The target is a bacterial DNA-binding transcriptional regulator of the MarR family.

Target sequence: MREEQDRAEHRLLGSDLAADPAFLLARARAVTSGAANARLAPLDLKVRSLSVLWLAGQDLEPTQRELSEFLGLDPSQVVALVDELQRRGLVERRPDERDRRSRIIVATAGGRELLEQGLTAVREAGDVSFANLTDRERKTLAELLTKVAFG

Starting nanobody binder, numbered sequentially along its chain: QVQLQESGGGLVQPGGSLRLSCAASGFTVEFYNMSWVRQAPGEGREWVSAIMSLGGVEYYADSVKGRFTIARDNVKNTLYLLMDSLKSDDTAVYYCARAGIRGGRLIGAMIWGQGTQVTVSS

Structure prediction before any mutation:
């Protein structure tokens, strides 16, 4: 283990802020998003566009409204992300059999191929970002974050 | 193209153990939510366990908690169900599936294997 990571004696690491879980979540998100976006860049994807493509590839038939609510993005952001993915031939809009007034977002075959490349990039980013955690600690983190994010 | 093939079933005495395998082809197991589901004779399908994509958060039905372990080998592209302390009530055909689970409920299975028979007999 590198002593430099454990010994990093920033004056601010002794602050009450540095121990606050809400701050730690925000800082951890910033670090991990940066790593993921760097590895996604060669695919012309970012975490947000990958998230839409990922949901579209899960055979769950999400509507744009469901994507907006689940991802915490406003409707115009979702429309823009879906428009871009559709223009690239990665997703398509289809009528929703449950409500013909709405459209579902479905990944194409090409979209599923790119999705797997994107998920490989995310896994590789995660191997770096979570390098200081054991596999067991990574699973525990996912469980704790699930409680916070979804109740 | 996309296929799931279960194996490892068999006859075992109560209290015994088995390891079921599910070899996947045509897709990468790590990137999907995967489940084990079982069907006893004359019964409907009962969800058993799930492992979530990437991070590998594991979920278990109450009837199998503490006795069964779901696992994933990303190198072999294979899902496992390690079954310990088997009971006669565990007798069923076991299927692996590419399917989501939420709150103990199967929310959709898009791809199923053919199943492997597990028989627990005294």
């Amino acid at each position: 283990m590198r002593e430099e990571q454990d010994r990093a004696e920033h004056r601010l690491l002794g602050s009450d802020l540095a121990a606050d879980p809400a701050f730690l979540l925000a800082r951890a998100r910033a670090v991990t998003s940066g790593a993921a976006n760097a590895r996604l860049a060669p695919l012309d994807l970012k975490v947000r566009s990958l998230s839409v493509l990922w949901l579209a590839g899960q055979d769950l038939e999400p509507t744009q409204r469901e994507l907006s609510e689940f991802l915490g993005l406003d409707p115009s952001q979702v429309v823009a992300l879906v428009d871009e993915l559709q223009r690239r031939g990665l997703v398509e809009r289809r009528p929703d059999e449950r409500d013909r007034r709405s459209r579902i977002i479905v990944a194409t075959a090409g979209g599923r191929e790119l999705l797997e490349q994107g998920l490989t990039a995310v896994r590789e980013a995660g191997d770096v970002s979570f390098a200081n955690l054991t596999d067991r600690e990574r699973k525990t983190l996912a469980e704790l974050l699930t409680k916070v994010a979804f109740g | 193209q996309v296929q799931l093939q279960e194996s490892g079933g068999g006859l075992v005495q109560p209290g015994g153990s088995l390891r079921l395998s599910c070899a996947a082809s045509g897709f990468t197991v790590e990137f999907y939510n995967m489940s084990w589901v079982r069907q006893a004779p004359g019964e409907g399908r009962e969800w058993v366990s799930a492992i979530m994509s990437l991070g590998g958060v594991e979920y278990y039905a109450d009837s199998v908690k503490g006795r069964f372990t779901i696992a994933r080998d990303n190198v072999k592209n294979t899902l496992y169900l390690l079954m310990d302390s088997l009971k006669s009530d565990d007798t069923a055909v076991y299927y692996c599936a590419r399917a989501g689970i939420r709150g103990g409920r199967l929310i959709g299975a898009m791809i199923w294997g053919q199943g492997t028979q597990v028989t627990v007999s005294s």

All structures and binding effects described here are computed predictions, and none has been measured.

## Variant 1: F31L

Q: Is F31L, in the binder's CDR1, likely to gain or lose affinity?

A: Likely to lose it. Binder Phe31 rests against Glu116, Leu119 and Thr120 on a target helix. The leucine variant has no reliably modelled placement, so its contacts cannot explain the loss. The starting design remains the baseline.

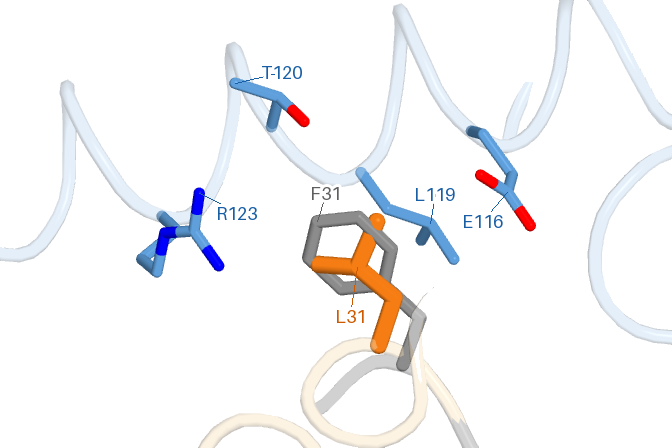
F31L beside target Glu116, Leu119, Thr120 and Arg123, with the old side chain gray, the new one orange and target residues blue. Each close-up shows one of several predicted models, with close polar atoms joined by dashes; the description keeps to bonds found in a majority of the models.

## Variant 2: Y32K

Q: Is Y32K, next door, predicted to bind more tightly than the baseline?

A: No, about as tightly. Tyrosine and lysine both merely graze target Gly57 and Gln58. Binder Arg102 gains contact with target Phe150 to no evident benefit, and Tyr32 stays.

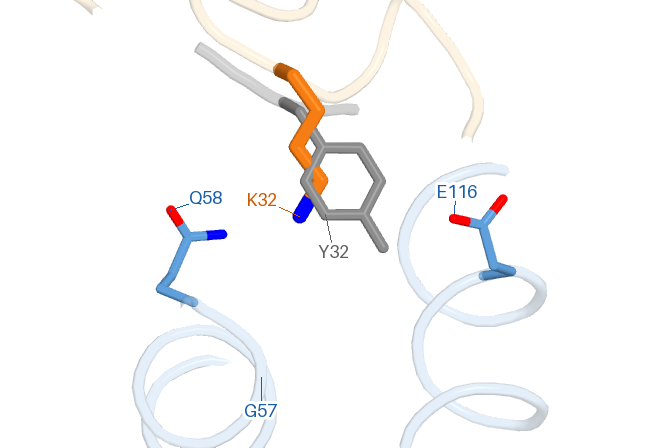
Y32K near target Gly57, Gln58 and Glu116.

## Variant 3: N33T+G100P+A109R

Q: May I ask whether N33T+G100P+A109R is bad news for predicted binding?

A: No, it's good news, and this becomes the baseline. None of the replaced residues touches the target steadily, nor does the new Thr33. In CDR3, however, Pro100 and Ile107 now lean on target Leu60. Binder Arg109 lies against target Asp59 and Glu61, forming a salt bridge and a backbone hydrogen bond with Asp59. A positive charge plausibly suits this acidic stretch despite target Arg112 nearby, but no substitution can be credited alone.

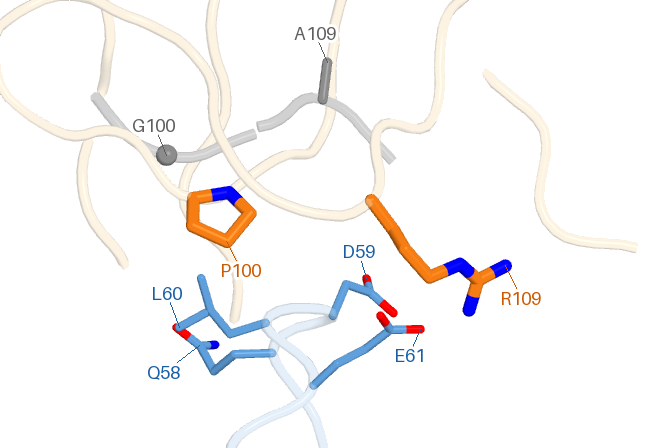
A109R and G100P near target Gln58, Asp59, Leu60 and Glu61, with the old binder laid onto the new pose.

## Variant 4: G55S

Q: Up, down, or flat: predicted binding after G55S, in CDR2?

A: Up, and Ser55 joins the baseline. Glycine makes no lasting contact, while serine just brushes target Lys139 and Ala142. The benefit may be indirect, since binder Leu54 and Val57 pick up packing against target Arg123 and Glu143, respectively.

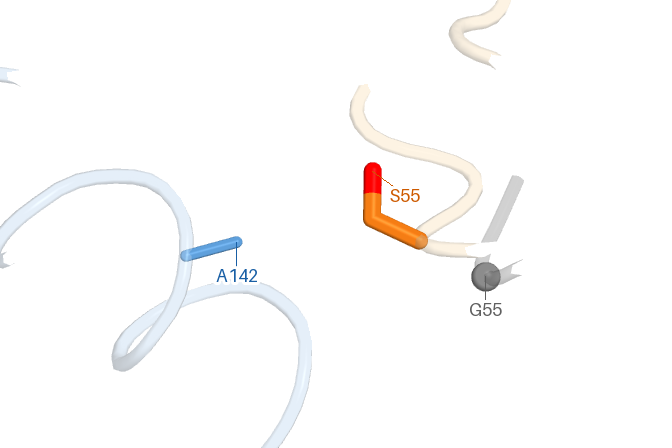
G55S near target Ala142.

## Variant 5: E30D

Q: Should we expect E30D, in CDR1, to gain or lose affinity?

A: Likely neither; affinity probably holds. The shorter aspartate gives up packing against target Arg123 but keeps the salt bridge, suggesting that charge matters more than length here. The baseline retains Glu30.

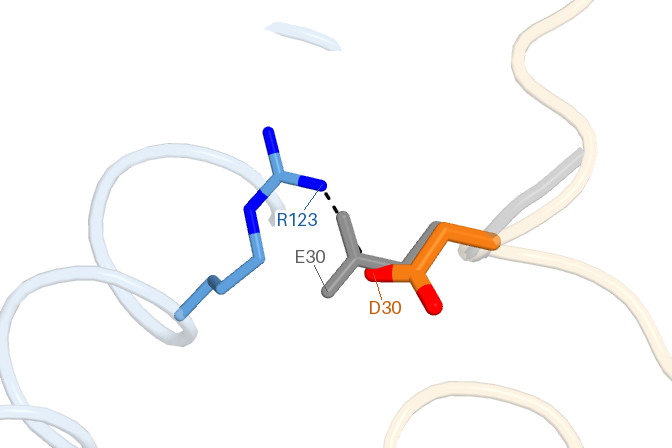
E30D beside target Arg123.

## Variant 6: F31W

Q: Does F31W tighten modelled binding relative to the baseline?

A: No, it loosens it greatly, and Phe31 stays. Tryptophan still covers target Glu116, Leu119 and Thr120, but backbone hydrogen bonds vanish between binder Thr28 and target Glu116, and between binder Arg109 and target Asp59. The larger ring may keep the binder from settling closely.

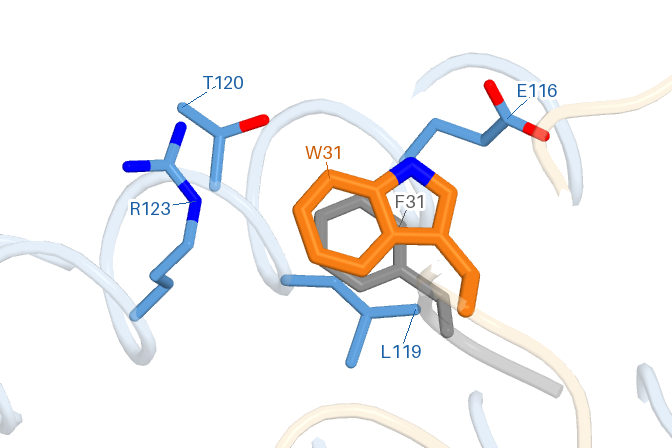
F31W beside target Glu116, Leu119, Thr120 and Arg123.

## Variant 7: F31K

Q: Is F31K bad news for predicted binding?

A: Yes, very bad news, so it is set aside. The model finds no dependable way to seat this variant. One inference is that a charged side chain poorly replaces phenylalanine's nonpolar contact with target Leu119.

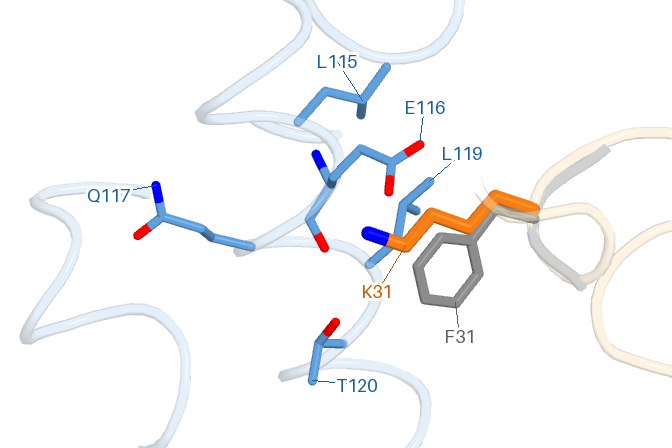
F31K laid onto the earlier design's pose, near target Leu115, Glu116, Gln117, Leu119 and Thr120.

## Variant 8: T28R

Q: Up, down, or flat: computed binding after T28R, in CDR1?

A: Down, so Thr28 stays. Threonine hydrogen-bonds to target Glu116 through both backbone and side chain. Arginine keeps the backbone bond and lies against the glutamate, but forms no salt bridge despite its opposite charge. Binder Leu54 also loses its packing with target Arg123.

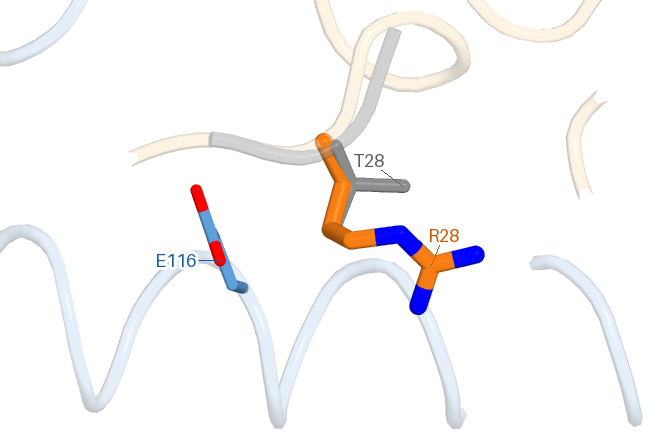
T28R beside target Glu116.

## Variant 9: T28H+Y32H+P100N

Q: Is T28H+Y32H+P100N likely to gain or lose affinity?

A: Likely to lose it, and the baseline stands. Binder His28 touches target Glu116 without threonine's hydrogen bonds, and His32 only skims that residue. Binder Asn100 keeps contact with target Leu60 and adds a hydrogen bond to target Gln58, while binder Leu54 again leaves target Arg123. The lost bonds may outweigh the new one, though the substitutions' effects cannot be separated.

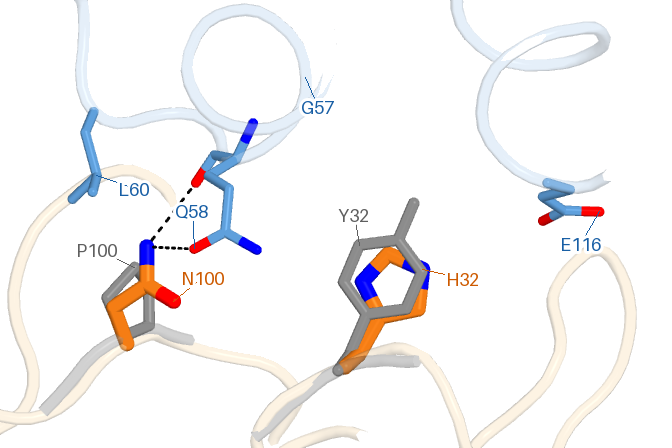
P100N and Y32H near target Gly57, Gln58, Leu60 and Glu116.

## Variant 10: E58Q

Q: Is E58Q, in CDR2, expected to bind more tightly than the baseline?

A: No, less tightly. Binder Glu58 forms a salt bridge with target Lys139, which neutral glutamine hardly contacts. Binder Thr28 also loses its backbone bond to target Glu116, and binder Val57 its packing with target Glu143. Since the side chains are similar in size, charge probably makes the difference. Glu58 stays.

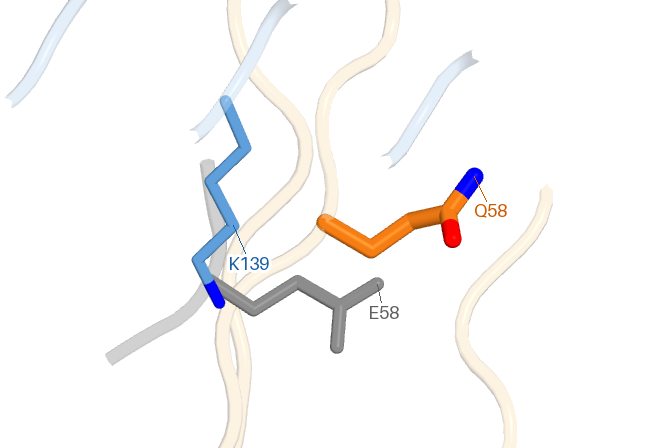
E58Q beside target Lys139.

## Variant 11: F31L

Q: May I ask whether F31L, made on the current baseline, is bad news for predicted binding?

A: No, it's very good news, and Leu31 is carried forward. Where phenylalanine covers target Glu116, Leu119 and Thr120, leucine sits on Leu119, Thr120 and Arg123. Binder Tyr32 now hydrogen-bonds to target Glu116 and packs against it and Leu119, perhaps because its smaller neighbor leaves room. This apparently outweighs losing the salt bridge from binder Arg98 to target Asp59, and the packing of binder Leu54 and Pro100 against target Trp54 and Leu60, respectively.

The same substitution lowers predicted affinity in the starting design, so its value depends on one or more of the changes adopted since.

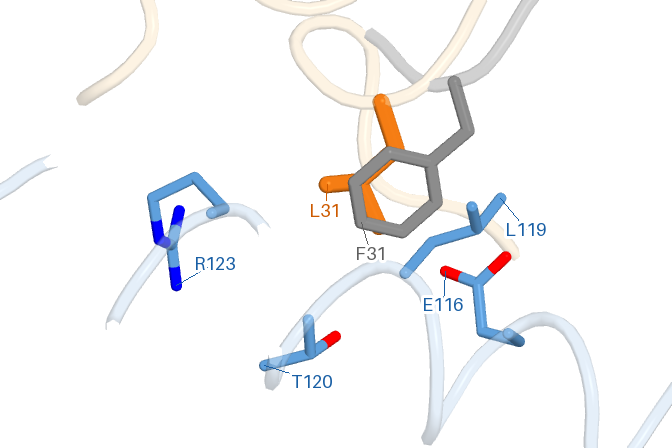
F31L beside target Glu116, Leu119, Thr120 and Arg123.

## Variant 12: L31Y

Q: Up, down, or flat: modelled binding after L31Y?

A: Far down, so Leu31 stays. Tyrosine adds a hydrogen bond to target Thr120 but gives up packing with Arg123. Binder Tyr32 comes away from target Leu119, and binder Arg109 from target Gln58, although binder Leu54 regains target Trp54. A ring at 31 may again hinder Tyr32.

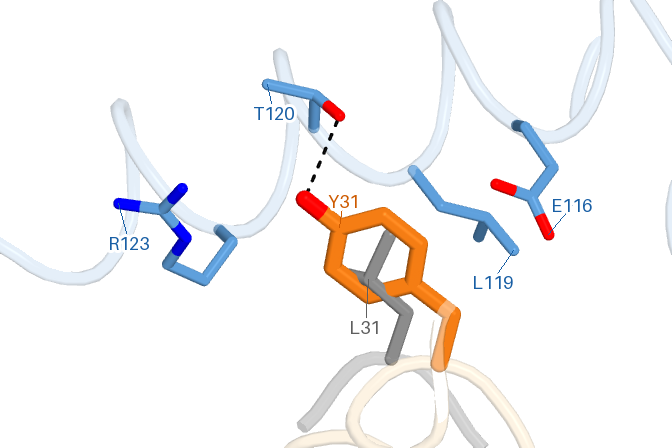
L31Y beside target Glu116, Leu119, Thr120 and Arg123.

## Variant 13: S55F+G56E+R109N

Q: Should we expect S55F+G56E+R109N to gain or lose affinity?

A: Expect a large loss; none of these is kept. Binder Phe55 reaches target Phe130 and Arg138, and binder Glu56 forms a salt bridge with target Arg123, where the old residues made only glancing contacts. In this baseline, Arg109 lies against target Gln58, Asp59 and Arg112 and pairs its charge with Asp59, whereas asparagine offers just a hydrogen bond to that aspartate's backbone.

The whole binder shifts, costing its Leu31, Tyr32 and Val57 some packing and bringing its Arg72 near the like-charged target Arg123. Any of the substitutions could contribute.

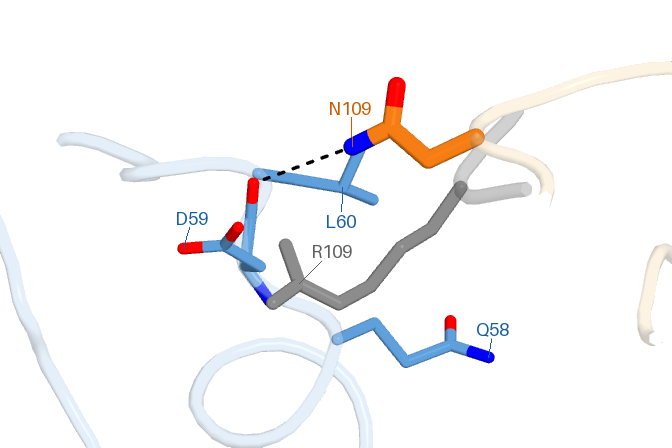
R109N near target Gln58, Asp59 and Leu60, with the old binder laid onto the new pose.

## Variant 14: L31F+V57I+G103R

Q: Is L31F+V57I+G103R predicted to bind more tightly than the baseline?

A: No, far less tightly, and it is dropped. With Phe31 back on target Glu116, binder Tyr32 loses its hold on Glu116 and Leu119 and hydrogen-bonds to target Arg112 instead. Binder Ile57 keeps valine's contact with target Lys139 but not Glu143, and binder Arg103 finds no steady partner. The result fits the idea that a ring at 31 displaces Tyr32, without isolating that cause.

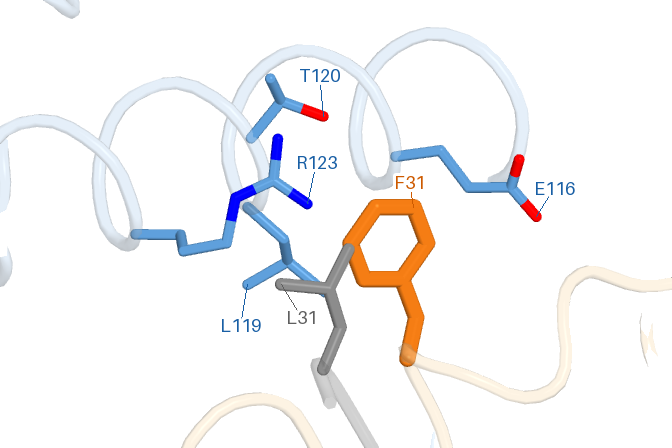
L31F beside target Glu116, Leu119, Thr120 and Arg123.

## Variant 15: R105K

Q: Is R105K, in CDR3, bad news for computed binding?

A: No, neither good nor bad. The charge is conserved, and neither side chain engages the target consistently. The baseline keeps Arg105.

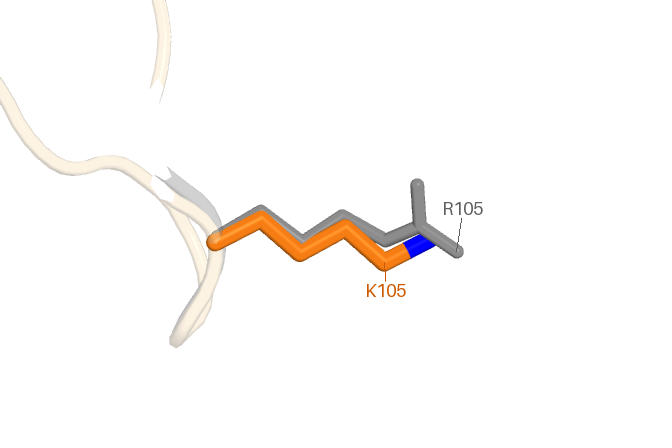
R105K, with no target residue close enough to be drawn.

## Variant 16: P100K

Q: Up, down, or flat: predicted binding after P100K, in CDR3?

A: Far down, so Pro100 stays. Proline rests against target Gln58, which lysine only grazes. Binder Leu31 also loses packing with target Thr120 and Arg123, as does binder Tyr32 with target Glu116. Proline's rigidity may support a loop shape that lets CDR1 settle on the helix.

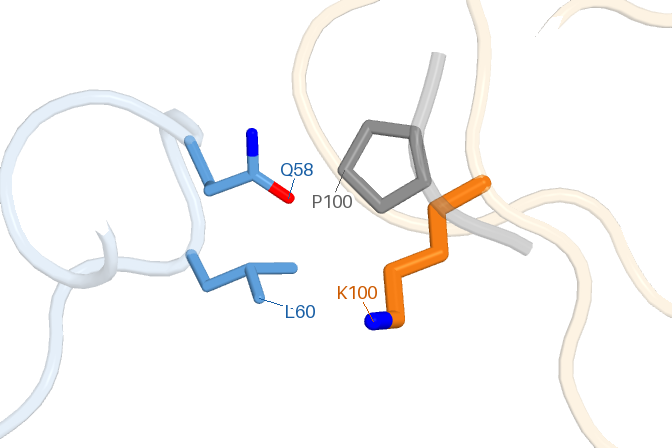
P100K near target Gln58 and Leu60.

## What this target wants

The best design is variant 11, which carries F31L+N33T+G55S+G100P+A109R. It has a confidently modelled interface and is predicted to bind far better than the start.

Its sequence: QVQLQESGGGLVQPGGSLRLSCAASGFTVELYTMSWVRQAPGEGREWVSAIMSLSGVEYYADSVKGRFTIARDNVKNTLYLLMDSLKSDDTAVYYCARAPIRGGRLIGRMIWGQGTQVTVSS

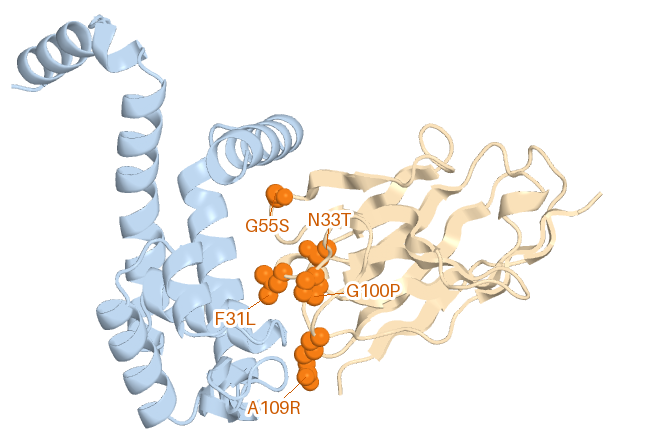
The whole final complex, with the target pale blue, the binder pale orange and side chains that differ from the start as orange spheres.

In CDR1, the predictions favor a small hydrogen-bonding Thr28 by target Glu116 and an acidic residue at 30 facing target Arg123. With the other adopted substitutions present, they prefer aliphatic Leu31 alongside Tyr32, both lying on the target helix around Leu119.

In CDR2, they favor a small Ser55, nonpolar packing from Leu54 and Val57, and a negative Glu58 opposite target Lys139. In CDR3, they favor rigid Pro100, nonpolar Ile107 and positive Arg109 against target Gln58, Asp59 and Leu60, although position 109 is never changed alone.

They disfavor aromatic rings at binder position 31 in this setting, lysine at 31 or 100, arginine at 28, and removing the charge at 58. New contacts that come at the expense of CDR1's fit on the helix tend to go with weaker predicted binding.